User: The target is serine acetyltransferase from Bacteroidota: MINSKDSYKHFLSEDKKALNIVETNKISISLNPYNIDLEIWRFQIQLRKCEYLYNLNKKNILWKLKKFFAARLFKKLSCKLGFTIDPNCFGEGLRIAHRGTIVVNGRARIGTNCTINACVNIGATPGFDDAVPTIGNNVYIGPGAKIYGKIYIADGCIIGANAVVNKDCLETNMLLIGIPAIARKPKSN

The starting nanobody, numbered sequentially along its chain, is: QVQLQESGGGLVQAGGSLRLSCAASRSISNFIQMNWYRQPPGMQRELVATIFINNSTKYADSVKGRFTISRDRARNTVYLQMNSLKPEDTGVYYCNAAKVIEEEGDAYDYWGQGTQVTVSS

Modelled complex:
């Protein structure tokens, strides 16, 4: 969770690294906004800025103005890219792989260095607002995955394309595939 | 199918350096992780270093600070820079990769044939 200027800078640094963004000056990034990798990066910058501003939540007028404008730009980028992702759902080093619909329940918690693809839903059990997933570190979430319920997914797990994950996976580095998903080790070729 | 080919092994004196390469026959852009393992003489294979798709890295305690894993996506190659080598680093080094096959919703685990590293005292 971002709770200081130092943690805010750290989250930005880790996200930039995760997206493999080559260092360019601030002006160069602003003048070339149509590169798709840079569009994802711009979204993640605003995601972390909203986390910083809303978590510290200072009460002066300048801070309130910063929150208002940051939230407006964040919403604009979210709508453009198809993302429903609340602040504080993801640890640092987030890699959003593509634009496209991603819906994450605001109570869900996902660890560091997550890779998430498009057409993913991370949600509550219908009718049980608090029954949301907790996902560990270094998890890969394949396109079209549906992850829901009060479940835990251990570190390093791989969630396959179109998998429906509704049960715990407590063992690290497992592959979760199918409808409903079943845990097994990756095949050796 | 993916083929992994290691190179860069050899004989080196203690304190020296080697750089191992692992060339993949296909794009490594979708590899969720690539690993280096080693098998010392008469011992079980052990994990040495990992690089994840999001560029996070992880190292065995015995090599931390001395070894660096890196990746060149344009060349489909993963490297292991091994500095301050010790005789106990002697062994066969294997490249390993996990790739997701999106159309199958599955993942595959590929291994190279290995390259010998010998560190003399």
């Amino acid at each position: 969770m971002i709770n200081s200027k130092d943690s805010y800078k750290h989250f930005l640094s880790e996200d930039k690294k995760a997206l493999n963004i080559v260092e360019t000056n601030k002006i160069s990034i602003s003048l070339n906004p149509y590169n798709i990798d840079l569009e994802i990066w711009r979204f993640q910058i605003q995601l972390r800025k909203c986390e910083y501003l809303y978590n510290l939540n200072k009460k002066n007028i300048l801070w309130k103005l910063k929150k208002f404008f940051a939230a407006r730009l964040f919403k604009k980028l979210s709508c453009k890219l198809g993302f429903t992702i609340d602040p504080n759902c993801f640890g640092e080093g987030l890699r959003i792989a593509h634009r496209g619909t991603i819906v994450v329940n605001g109570r869900a918690r996902i660890g560091t260095n997550c890779t998430i693809n498009a057409c993913v839903n991370i949600g509550a059990t219908p009718g049980f607002d608090d029954a949301v997933p907790t996902i560990g570190n270094n998890v890969y979430i394949g396109p079209g995955a549906k992850i829901y319920g009060k479940i835990y997914i251990a570190d390093g797990c791989i969630i396959g394309a179109n998998a429906v994950v509704n049960k715990d996976c407590l063992e690290t580095n497992m592959l979760l595939i199918g409808i409903p998903a079943i845990a097994r080790k990756p095949k050796s070729n | 199918q993916v083929q992994l080919q290691e190179s860069g092994g050899g004989l080196v004196q203690a304190g020296g350096s080697l750089r191992l390469s692992c060339a993949a026959s296909r794009s490594i852009s979708n590899f969720i992780q690539m690993n280096w393992y080693r098998q010392p003489p008469g011992m079980q294979r052990e994990l040495v270093a990992t690089i994840f798709i999001n560029n996070s890295t992880k190292y065995a305690d015995s090599v931390k600070g001395r070894f660096t894993i890196s990746r060149d996506r344009a060349r489909n190659t993963v490297y292991l820079q091994m500095n301050s080598l010790k005789p106990e680093d002697t062994g066969v080094y294997y490249c390993n990769a996990a790739k997701v096959i999106e159309e199958e919703g599955d993942a595959y685990d590929y291994w190279g044939q290995g390259t010998q590293v010998t560190v003399s005292s």

Reply: All structures and binding effects discussed here are computed, not measured.

User: What does E102D do in the binder's CDR3?

Reply: It is predicted to stabilize the complex greatly and becomes the reference, the best design so far. Glu102 hydrogen-bonds to target Tyr140 and touches target Pro143, whereas the shorter Asp102 has no steady partner. Binder Ser56 and Val100 also lose contacts, but binder Lys99 now reaches target Gly156, Ile158 and Asn173, so the benefit may come from the loop resettling.

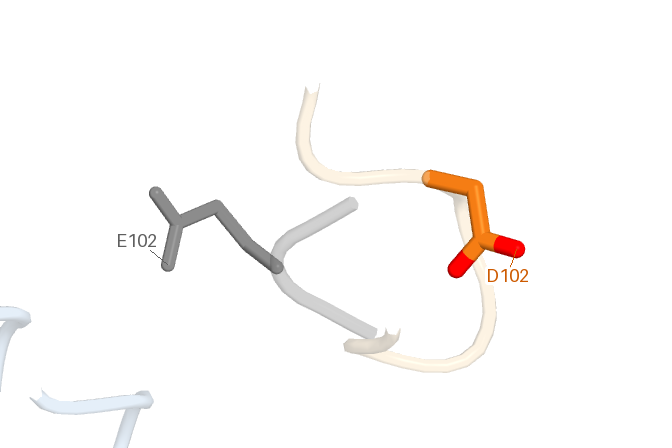
E102D, with the old binder overlaid on the new pose, old side chain gray and new orange; target residues, blue elsewhere, are too distant to draw. Throughout, dashed lines are the polar contacts of just the one model drawn; the discussion ignores those that don't recur across predictions.

User: And I32L+F52W, in CDR1 and CDR2?

Reply: The pair is predicted to stabilize the complex and is carried forward. Leu32 keeps isoleucine's contacts with target Tyr140 and Ile158, and Trp52 rests against target Asn138 as phenylalanine does. Binder Ser56 gains a hydrogen bond to target Asn113. Similar chemistry with a closer fit may explain this, but neither replacement can be credited alone.

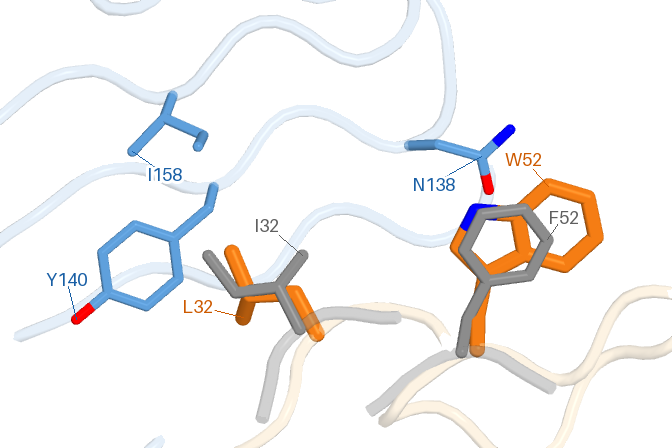
I32L+F52W beside target Asn138, Tyr140 and Ile158.

User: What about L32G+I53G+N55R+S56A?

Reply: Strong destabilization is predicted, and no reliable pose emerges. In the reference, binder Leu32 meets target Tyr140 and Ile158, while binder Ile53, Asn55 and Ser56 meet target Arg95, Lys17 and Asn113, respectively. The glycines plausibly remove packing and loosen the loops.

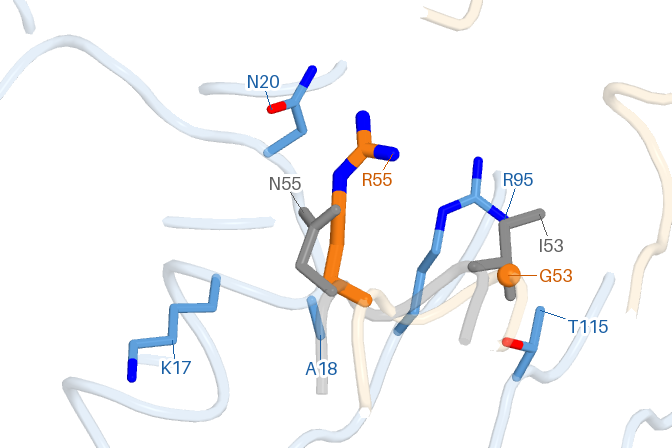
N55R and I53G near target Lys17, Asn20 and Arg95.

User: How does N54Q fare in CDR2?

Reply: It is predicted to destabilize the complex. Asn54 nestles against target Ala18, Arg95 and Asn113, hydrogen-bonding to target Thr115 and the target backbone at Gly93, Asn113 and Cys114. Glutamine keeps the packing and the Asn113 bond and reaches target Asn138, but the other bonds disappear, as does binder Ser56's. Its extra length probably fits poorly.

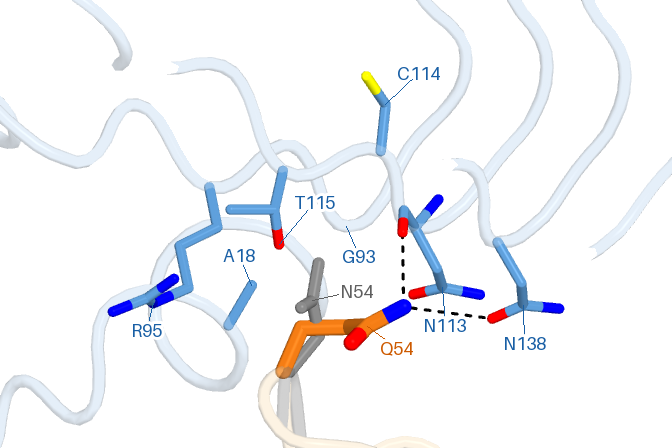
N54Q among target Gly93, Asn113, Cys114, Thr115 and Asn138.

User: And N54Q+I101Y+D106L+Y108E?

Reply: This design is predicted to destabilize the complex severely and has no dependable pose. Besides lengthening residue 54, it alters binder Ile101, which lies against target Tyr140 and Ile158, and binder Tyr108, which lies against target Lys187. It also removes the charge linking binder Asp106 to target Arg184 and Lys187. Any of these could contribute.

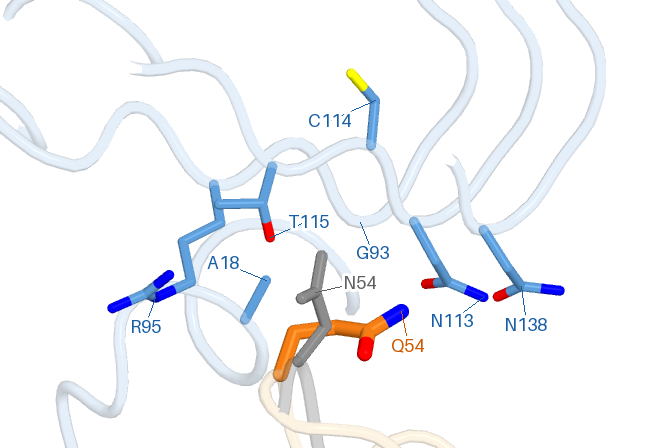
N54Q overlaid on the earlier design's pose, near target Ala18, Arg95 and Asn113.

User: What does N54Y do?

Reply: A large destabilization is predicted. The pose is too uncertain to read, but an aromatic ring is probably too bulky for the spot where asparagine meets the target backbone.

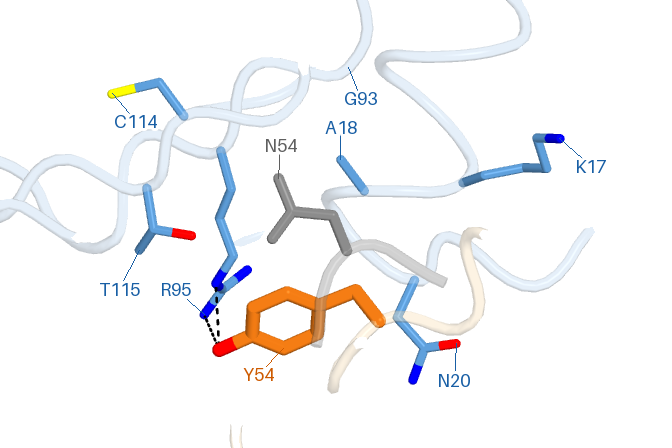
N54Y with target Ala18, Gly93, Arg95 and Thr115.

User: What about D109H in CDR3?

Reply: Predicted stability is essentially unchanged, so the reference stays. Either residue pairs its backbone with that of target Lys187 and Asn189, which needs no particular side chain. Histidine adds contact with target Pro186, and binder Ser56, Val100 and Asp102 gain packing, while binder Lys99 loses its hydrogen bonds. These shifts may cancel.

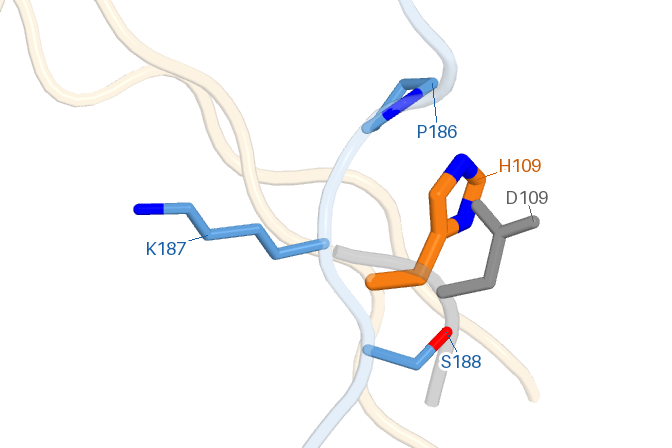
D109H alongside target Pro186, Lys187 and Ser188.

User: And K99V, in the same loop?

Reply: It is predicted to destabilize the complex greatly. Lys99 lies against target Ile158 and hydrogen-bonds to target Asn173 and the Gly156 backbone. The short, nonpolar valine makes no lasting contact, and binder Asn54 and Ile101 lose some interactions too. Yet D109H sheds those lysine bonds without penalty, so their loss alone does not explain this.

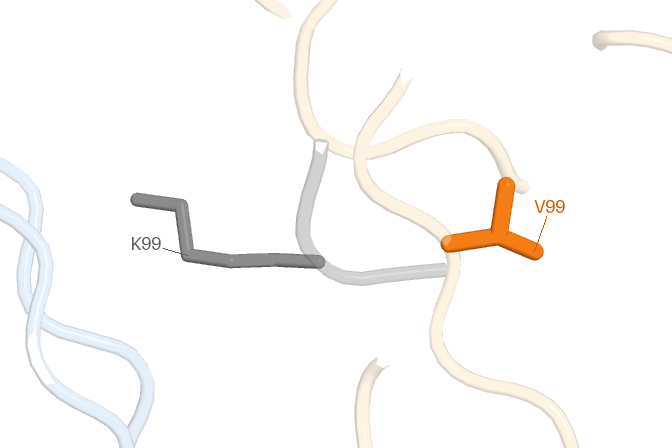
K99V, with the old binder overlaid on the new pose and no target residue near enough to draw.

User: How does N54G+D106W do?

Reply: The prediction is a sharply destabilized complex. Gly54 exchanges asparagine's packing and polar network for a backbone hydrogen bond to target Ala18. Trp106 touches target Arg184 and Lys187 but cannot form aspartate's salt bridges. Either loss could be responsible.

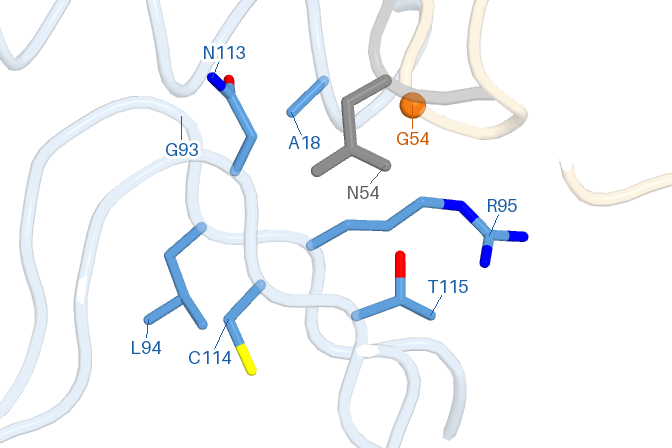
N54G amid target Ala18, Gly93, Arg95 and Asn113.

User: What about W52K+S56G+Y108P+D109G?

Reply: Together they are predicted to destabilize the complex heavily, leaving no trustworthy pose. The replaced residues contact target Asn138, Asn113, Lys187 and Asn189. Proline followed by glycine may distort CDR3's backbone pairing, though losing CDR2's ring and hydroxyl could also matter.

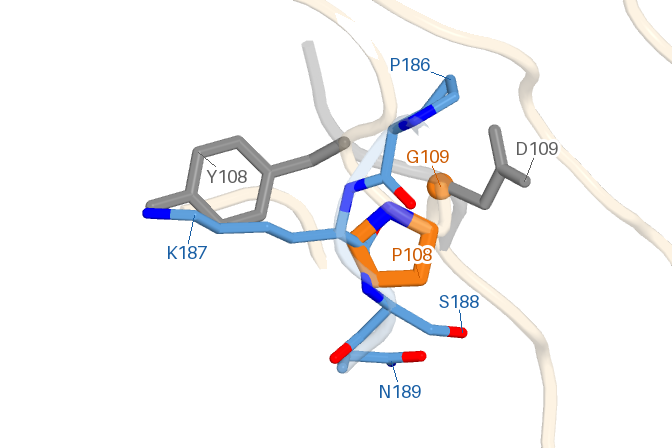
D109G and Y108P overlaid on the earlier design's pose, beside target Pro186 through Asn189.

User: And L32P+Y108T+D109L+Y110S?

Reply: Major destabilization is predicted, with the binder's placement unresolved. The design removes the binder tyrosines that lean on target Lys187 and Asn189, and puts proline where leucine meets target Tyr140 and Ile158. Lost aromatic surface and a strained CDR1 are possible causes.

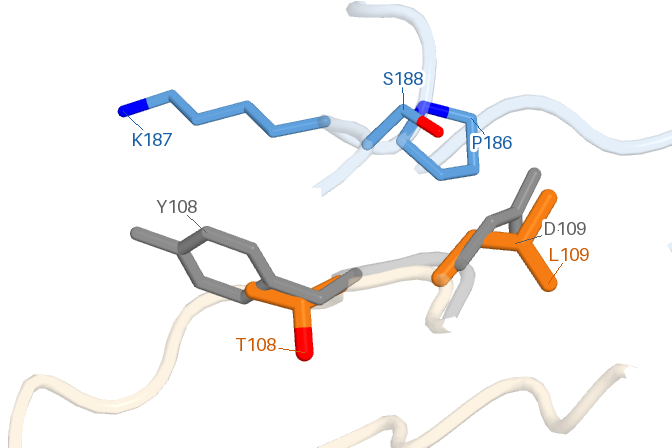
D109L and Y108T overlaid on the earlier design's pose, beside target Pro186, Lys187 and Ser188.

User: What does S56N do in CDR2?

Reply: It is predicted to stabilize the complex and joins the reference. Asn56 retains serine's hydrogen bond to target Asn113, packs against that residue and also bonds to target Asn138. The longer amide, both donor and acceptor, seems suited to bridging these asparagines.

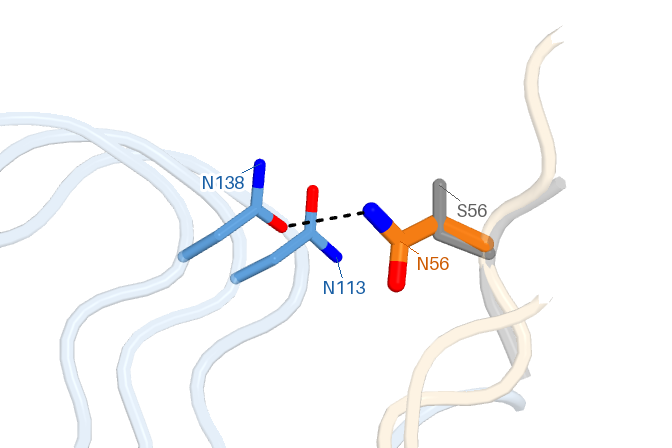
S56N with target Asn113 and Asn138.

User: How about N54T+A98L+G105A+D109H?

Reply: This combination is predicted to stabilize the complex and becomes the reference. Thr54 keeps asparagine's packing without its hydrogen bonds. In CDR3, Leu98 reaches target Ile158 and Pro186, where alanine has no steady contact, and Ala105, like glycine, only grazes the target near Ile177. His109 keeps the backbone bond to target Lys187, adds another to Asn189 and touches Ser188. Binder Val100 and Asp102 engage target Tyr140 as binder Lys99 lets go. Leucine's hydrophobic packing is a plausible contributor, but no design isolates it.

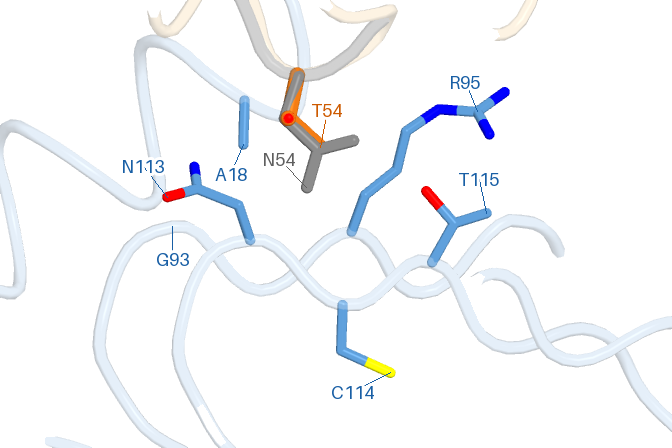
N54T near target Ala18, Arg95 and Asn113.

User: And T54I?

Reply: The replacement is predicted to destabilize the complex. Isoleucine touches target Ala18, Arg95 and Asn113 just as threonine does, but binder Asn56 loses its hydrogen bond to target Asn113. The larger, nonpolar side chain may nudge the loop aside.

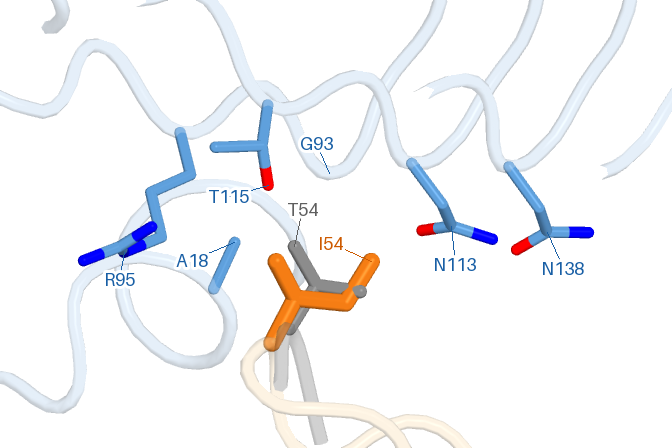
T54I among target Ala18, Arg95, Asn113 and Asn138.

User: What does T54N do?

Reply: It is predicted to leave stability about the same, so Thr54 stays. Asparagine recovers its hydrogen bonds to target Gly93, Asn113, Cys114 and Thr115 without a clear benefit, perhaps because they only repay the cost of removing water from its amide.

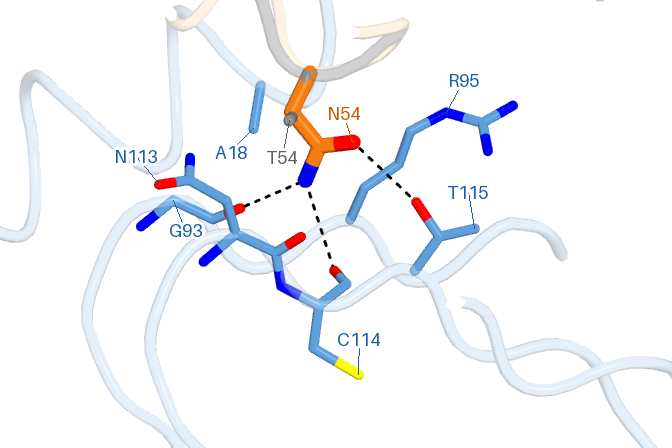
T54N with target Gly93, Asn113, Cys114 and Thr115.

User: Which design is best overall?

Reply: The one carrying I32L+F52W+N54T+S56N+A98L+E102D+G105A+D109H. Its modelled interface is confident, and its complex is predicted to be far more stable than the starting one.

Its sequence is: QVQLQESGGGLVQAGGSLRLSCAASRSISNFLQMNWYRQPPGMQRELVATIWITNNTKYADSVKGRFTISRDRARNTVYLQMNSLKPEDTGVYYCNALKVIDEEADAYHYWGQGTQVTVSS

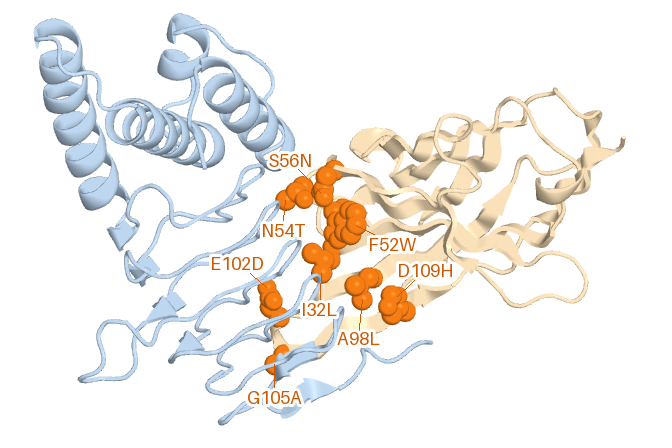
The whole final complex, with the target pale blue, the binder pale orange and side chains that differ from the start as orange spheres.

User: What does this target want from a binder?

Reply: The predictions favor hydrophobic side chains at binder positions 32, 98 and 100, covering target Tyr140, Ile158 and Pro186. In CDR2, they favor a compact polar threonine or asparagine at 54 and an asparagine at 56 bridging target Asn113 and Asn138, with binder Trp52 and Ile53 packing alongside. In CDR3, aspartate is preferred to glutamate at 102. The favored designs also keep binder Lys99, an acidic residue 106 facing target Arg184, and tyrosines at 108 and 110 flanking residue 109, whose backbone pairs with the target's as either aspartate or histidine.

The predictions disfavor glutamine, isoleucine or tyrosine at 54 and valine at 99. Placing glycine or proline at contact positions, or removing the charge at 106, also looks risky, though that evidence comes only from combined replacements.